The starting design is a 72-residue minibinder set against a HIRAN domain-containing protein from Bacillales.

Target sequence: MTLFYYIASDKKLPTGSFGKKKTIMKLKDALELHPPQANSLPATIELTHLYEQNTEVYETEEDAAGLYISGPLTNQDTSRHFRHPFVYQVDHDGGSFSISKRNQEIRPQSYLLGKKCLTELFTYLNRILESGEDAELFACWAHGIERFEEPRNSKLDLVLDLNIFELGDEFEWQERQYIVVKK

Starting binder: GEVPYFVLSVFRGGVQRYVAVPVGADPAERERQYEAAAEAIRELFDEDDPDDRERLESALRRLRRLFDEALQ

Folding the sequences together gives this model.
Amino acid sequence: MTLFYYIASDKKLPTGSFGKKKTIMKLKDALELHPPQANSLPATIELTHLYEQNTEVYETEEDAAGLYISGPLTNQDTSRHFRHPFVYQVDHDGGSFSISKRNQEIRPQSYLLGKKCLTELFTYLNRILESGEDAELFACWAHGIERFEEPRNSKLDLVLDLNIFELGDEFEWQERQYIVVKK
Amino acid sequence: GEVPYFVLSVFRGGVQRYVAVPVGADPAERERQYEAAAEAIRELFDEDDPDDRERLESALRRLRRLFDEALQ
Repeated sequence: MTLFYYIASDKKLPTGSFGKKKTIMKLKDALELHPPQANSLPATIELTHLYEQNTEVYETEEDAAGLYISGPLTNQDTSRHFRHPFVYQVDHDGGSFSISKRNQEIRPQSYLLGKKCLTELFTYLNRILESGEDAELFACWAHGIERFEEPRNSKLDLVLDLNIFELGDEFEWQERQYIVVKK
Repeated sequence: GEVPYFVLSVFRGGVQRYVAVPVGADPAERERQYEAAAEAIRELFDEDDPDDRERLESALRRLRRLFDEALQ
């Protein structure tokens, strides 16, 4: 069961992958940098015939962390949760949309990955919004194929002004939280 | 026969690893191929470790995306 994250906008948004810092190289070259560990896959799969395929290589795990944005959603009624008509799904890759001072201390790699994903989220929002515009953020669980069954929890409502907001070391995009991000 | 393969990169313990994922043209076979690849990926991680659960979730999301894009 996965928490799903959404951005709603009055305008079409860029989709795809954001924030990753990769190098493309042939698999054979990538394996020289990161040799395969024994028994990573069943021995019945031979990788040598794939050596000439391109693959993504990252210097750090943080470099592989970022966002994936897909949509806009179609054939779904989003009007009970959003004022804006164009709704996109936002996935964090390699991290989370949560950081805390406690995780900085006890799970430092997880903290760095979450900070990367949140930094990229707010970088994306700042890039797509012009002065005077806003976007709407919402997160909720999916129940089978049904989305947006869970109502907003108004106690968690938040307004973020990108002109003064600083991410810091404590932030969580919570379940059923509706956030208006304005610029 | 020869089946197209994709290379998915994952991280475990801070080290980048690669998983070869066969993706066929038949929709029913693709679902079985997804499930087999997902099981192979799960075997790389300790689901009782919170950090591994986060990495596993991310890897499985990227695996599903790979199969969805192959339908495009």

The binder sits on the target in two patches. Its strands place Tyr5, Val7 and Tyr18 against a largely hydrophobic surface that includes the target's Leu27, Ile45 and Leu50, with binder Phe11 beside target Tyr58. Its second helix lays charged side chains along the target's Glu61, Asp91, Asp93 and Arg107. Every structure here is computed, and every binding outcome is a judgment of those modelled interfaces, with nothing measured.

What does F11D do on the binder's first strand?

Prediction: It ranks far worse than the starting design. Phe11 rests against the target's Tyr58, Thr60, Glu61 and Ala64, whereas the aspartate version cannot be placed reliably. Losing a broad nonpolar ring and putting negative charge near Glu61 probably both hurt.

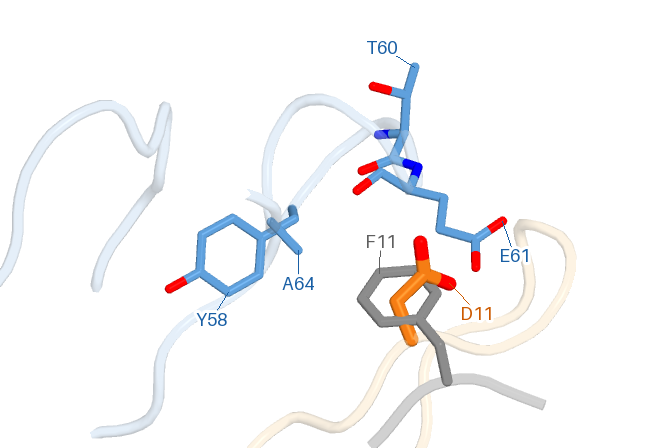
F11D beside target Tyr58, Thr60, Glu61 and Ala64, with the old side chain gray, the new one orange and target residues blue. Each close-up shows one of several predicted models, with close polar atoms joined by dashes; the text goes by what most predictions agree on, which may be fewer bonds.

How does E57Q fare on the second helix?

Prediction: It ranks about the same. Glu57 hydrogen-bonds to the target's Thr2, while glutamine finds no lasting partner, so that bond appears dispensable. The starting design remains the current lead.

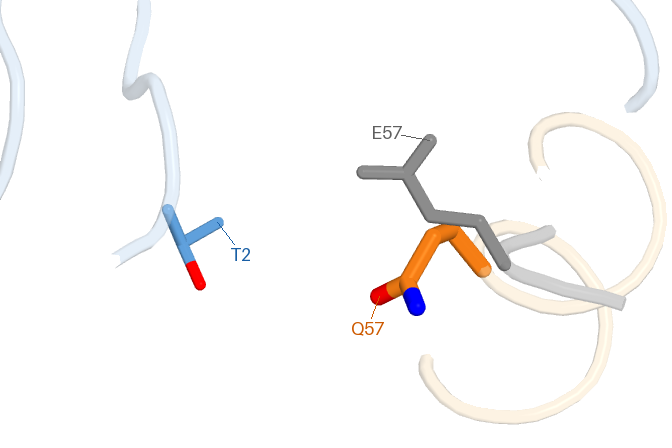
E57Q with target Thr2.

What about reversing a charge with R65E?

Prediction: The calculation disfavors it. Arg65 lies against the target's Tyr68 and forms salt bridges with Asp91 and Asp93. Glutamate keeps only the tyrosine contact. Those bridges seem to outweigh any repulsion between the arginine and target Lys20.

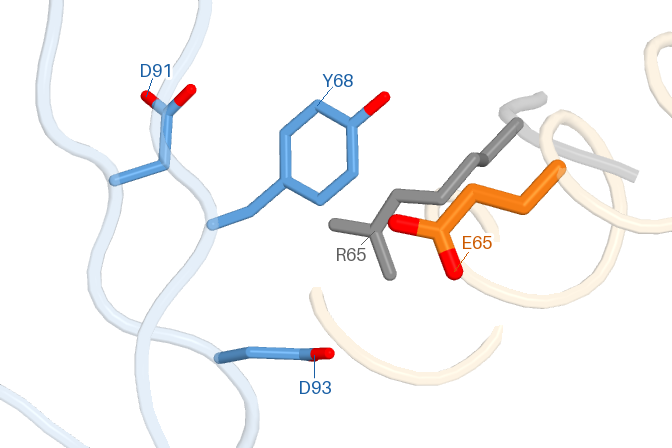
R65E with target Tyr68, Asp91 and Asp93.

Does R61K, one helical turn away, make a difference?

Prediction: The ranking is essentially unchanged. Arg61 touches the target's Asp91 and hydrogen-bonds to the backbone of His92. Lysine bonds to the backbone of target Leu3 instead, apparently an even trade.

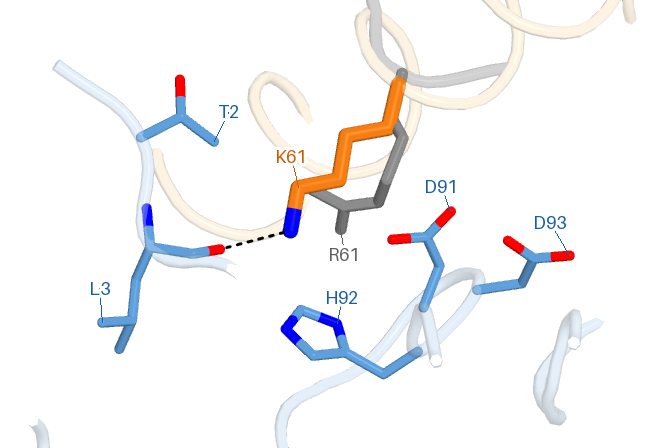
R61K among target Thr2, Leu3, Asp91, His92 and Asp93.

What happens with E57D + R61T + R62F + R65Q?

Prediction: This design is strongly disfavored, and no dependable binding arrangement emerges. It removes three arginines facing the target's Asp91 and Asp93 and shortens the glutamate that reached Thr2. Lost charge complementarity is a plausible cause, but no single substitution can be blamed.

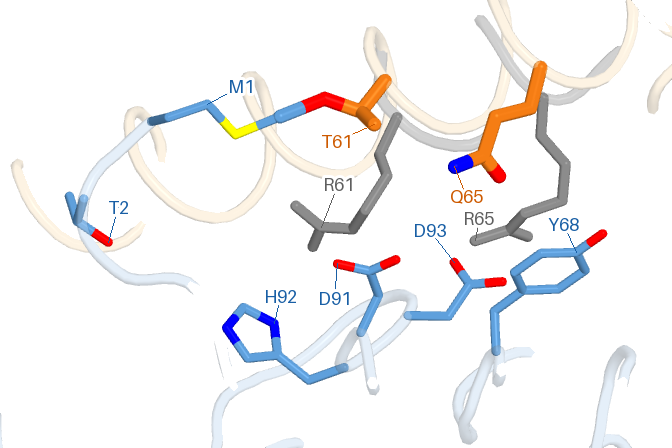
R61T and R65Q near target Tyr68, Asp91, His92 and Asp93.

How does F11L compare with the current lead?

Prediction: It is predicted to impair binding. Leucine still meets the target's Tyr58, Thr60 and Glu61 but no longer reaches Ala64. The penalty is milder than with aspartate, suggesting that nonpolar character helps and the larger ring fits better still.

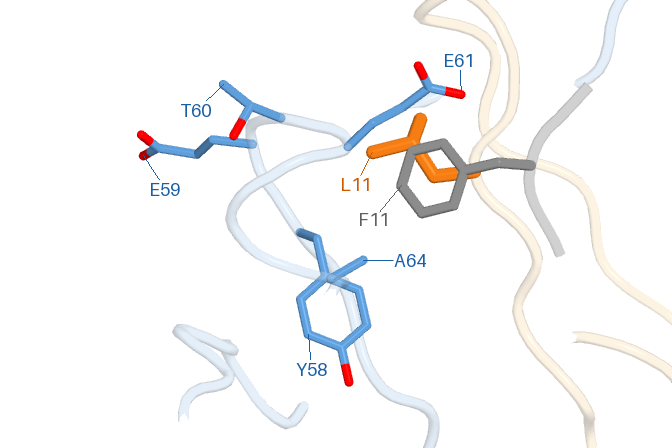
F11L beside target Tyr58, Thr60, Glu61 and Ala64.

Where does S9G + R17H + R55Y + R62F rank?

Prediction: It ranks much worse, with no trustworthy placement on the target. In the current lead, Arg17 hydrogen-bonds to target Gln37, Arg55 pairs with Glu61, and Arg62 touches Asp93. All three are replaced, while glycine may loosen the first strand. Their separate costs are unknown.

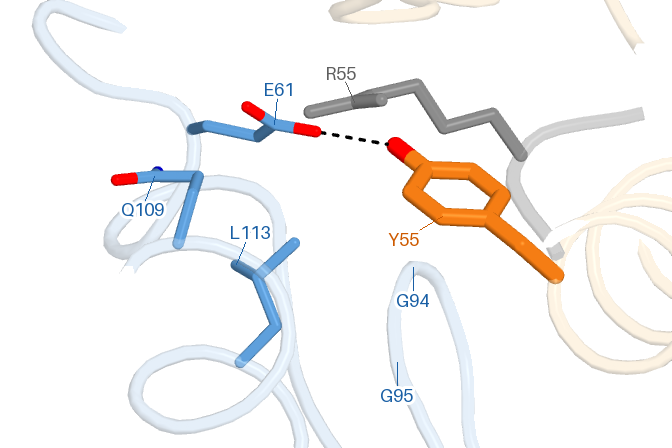
R55Y near target Glu61, Gly94, Gly95, Gln109 and Leu113.

What follows from R65D?

Prediction: It is predicted to impair binding severely. Aspartate retains the contact with target Tyr68, but loses both salt bridges and puts its negative charge close to Asp93. That repulsion may explain why it fares worse than glutamate.

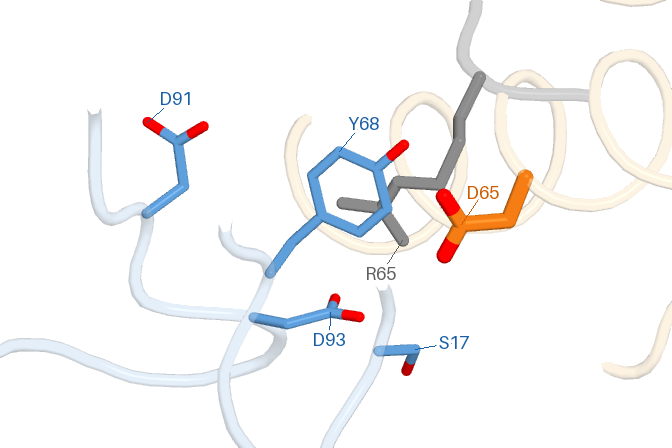
R65D with target Tyr68, Asp91 and Asp93.

What does S9M change on the first strand?

Prediction: It is predicted to improve binding. Ser9 only grazes the target's Glu56 and Tyr58, while methionine settles against both, probably filling space that serine leaves open. Nearby, binder Val7 gains contacts with target Leu50 and Gln53. S9M is carried forward in the current lead.

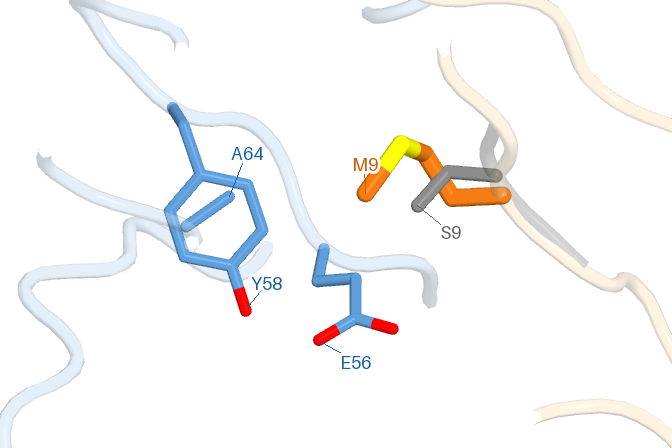
S9M with target Glu56, Tyr58 and Ala64.

Does A40E, on the first helix, shift the ranking?

Prediction: The calculation is indifferent. Ala40 has no consistent target contact, and glutamate merely brushes the target's Pro42 and Ala43, probably too lightly to matter.

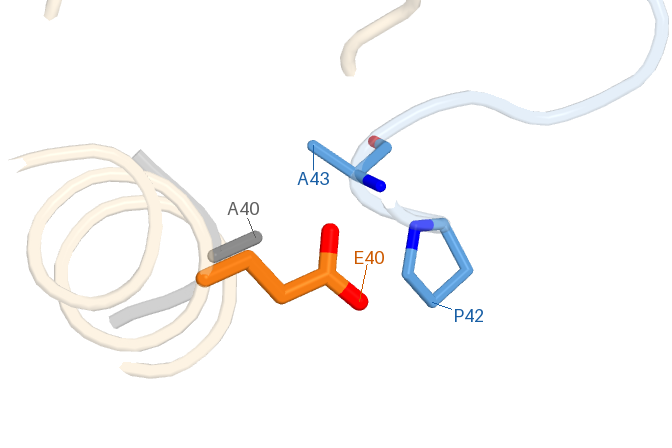
A40E near target Pro42 and Ala43.

How does V7I + Q16P + Y18P + A28E perform?

Prediction: It ranks worse than the current lead. Proline at 16 loses glutamine's hydrogen bonds to the target's His34 and the Tyr58 backbone. Proline at 18 loses a bond to the Glu56 backbone and contacts with Ala30 and Thr55. Ile7 still meets target Leu27, and position 28 stays clear of the interface. Prolines suit strands poorly, making them likely but unproven culprits.

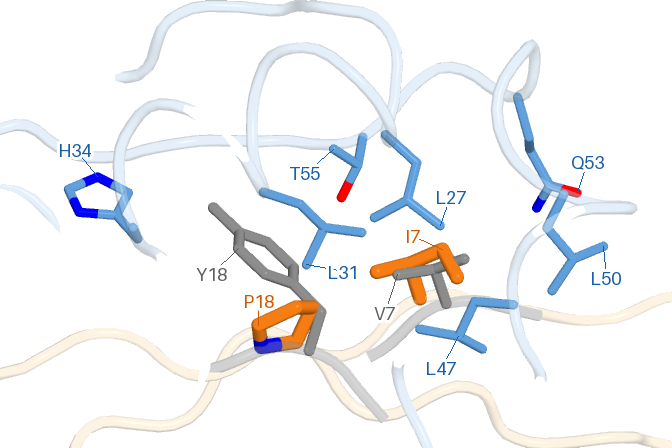
Y18P and V7I near target Leu27, Leu31, Leu50 and Thr55.

And M9Q + V15S + D51N + R65K?

Prediction: The calculation strongly disfavors it. Asn51 gives up the salt bridge to target Arg107, and Lys65, although positive, loses the one to Asp93. Gln9 keeps target Tyr58 but not Glu56. Gln9, Ser15 and Asn51 each add a hydrogen bond, which evidently does not compensate, though the loss cannot be divided among the four.

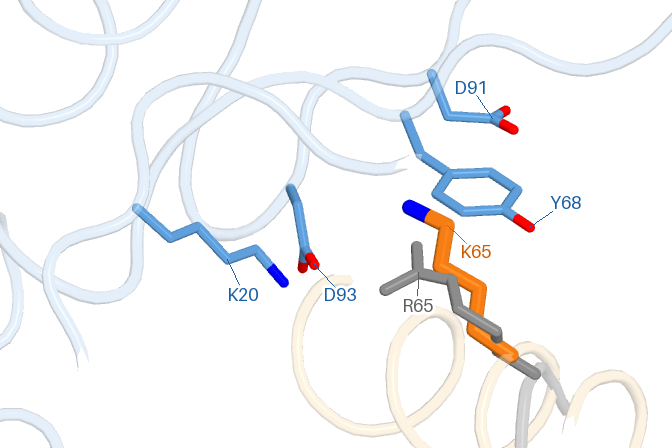
R65K with target Lys20, Tyr68, Asp91 and Asp93.

What does R65E do now that Met9 is present?

Prediction: It ranks far worse than the current lead, and the model cannot settle on a bound position. As before, an acid replaces the arginine that pairs with target Asp93. The contacts do not explain why the penalty is larger here.

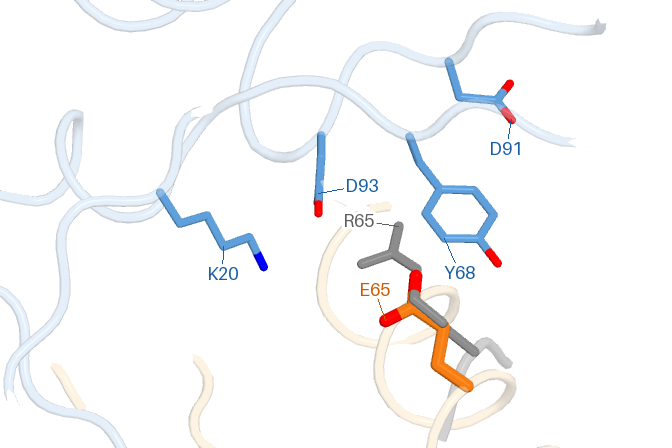
R65E with target Lys20, Tyr68, Asp91 and Asp93.

What is the effect of D51H?

Prediction: It is predicted to impair binding. Asp51, on the second helix, forms a salt bridge with the target's Arg107. Histidine hydrogen-bonds to target Ser110 instead, seemingly a poor exchange for the charge pair.

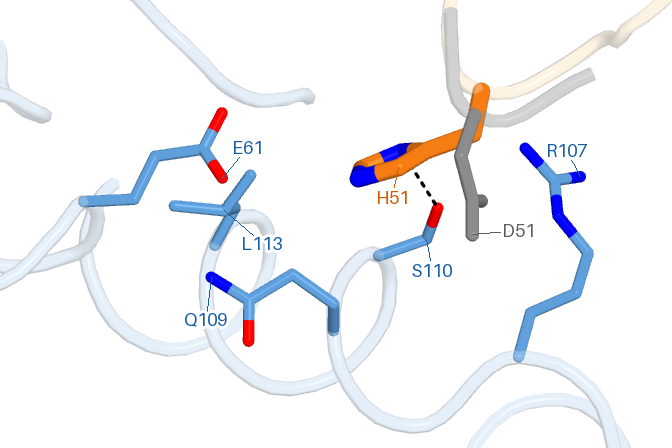
D51H near target Arg107, Gln109 and Ser110.

How does R62A turn out?

Prediction: It ranks about level with the current lead. There, Arg62 forms a salt bridge with target Glu56 but also sits near the positive Lys20. Alanine has neither interaction, so the lost attraction and relieved repulsion may cancel.

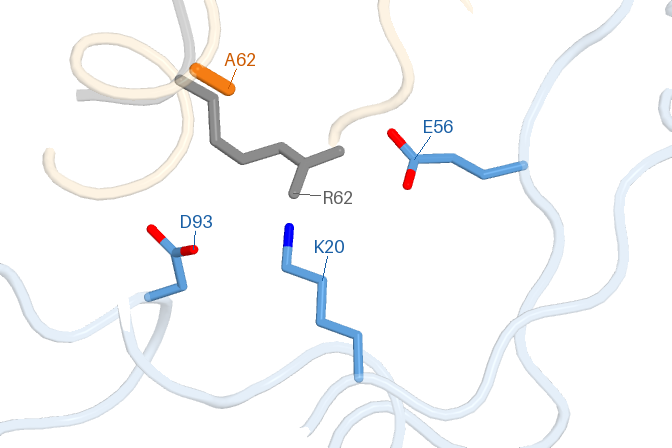
R62A with target Lys20, Glu56 and Asp93.

What comes of V7I + G24S + A37Q + S58N?

Prediction: The calculation favors it, and it becomes the current lead. Ser58 hydrogen-bonds to the backbone of target Gly94. Asparagine keeps that bond, adds others to His92 and the Gly95 backbone, and nestles against Gly94. Ile7 touches target Leu27 more lightly than valine did, Gln37 skims target Leu41, and Ser24 makes no regular contact. Asn58 is the likeliest contributor, but it was never tested alone.

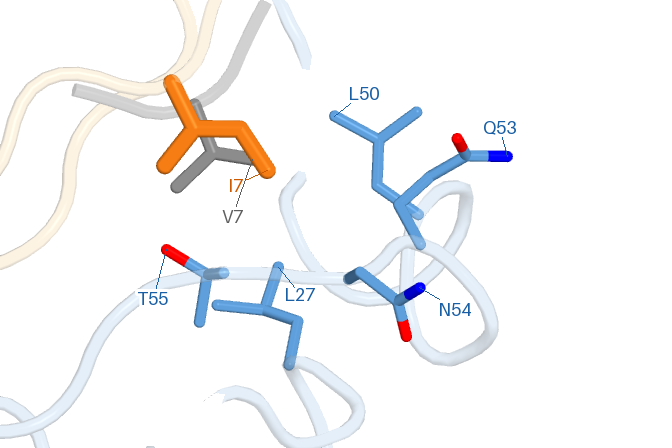
V7I near target Leu27, Leu50, Gln53, Asn54 and Thr55.

The best design overall carries V7I + S9M + G24S + A37Q + S58N. It ranks far better than the start, and its interface is predicted with confidence.

Final binder: GEVPYFILMVFRGGVQRYVAVPVSADPAERERQYEAQAEAIRELFDEDDPDDRERLENALRRLRRLFDEALQ

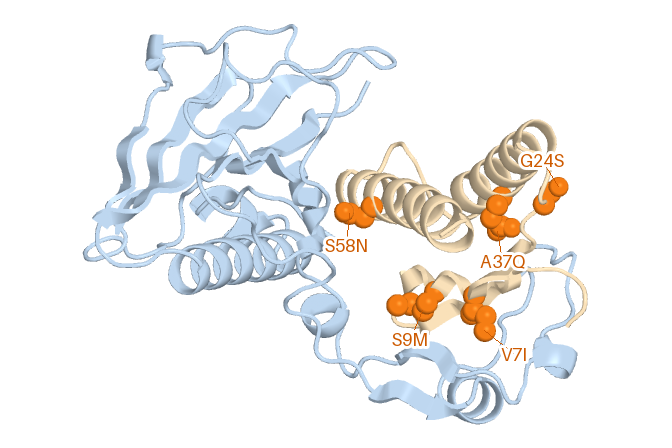
The final complex, with the target pale blue, the binder pale orange and side chains that differ from the start as orange spheres.

For this target, the predictions favor substantial nonpolar side chains on the binder's first strand: methionine at 9 against target Tyr58, and phenylalanine at 11 reaching Ala64. Binder Tyr5 and Tyr18 cover the hydrophobic surface, and Gln16 supplies hydrogen bonds, although their individual importance is untested.

On the second helix, the predictions favor matched charges: arginine at 65 facing target Asp93, and aspartate at 51 facing Arg107. Binder Glu54 and Arg55 add salt bridges to target Arg107 and Glu61, and asparagine at 58 appears to suit the Gly94 loop. Positions 40, 57, 61 and 62 each tolerate the single substitution tried. The changes to avoid are acids at 11 or 65, a smaller side chain at 11, loss of the charge at 51 and, more tentatively, prolines in the second strand or removal of several interface arginines at once.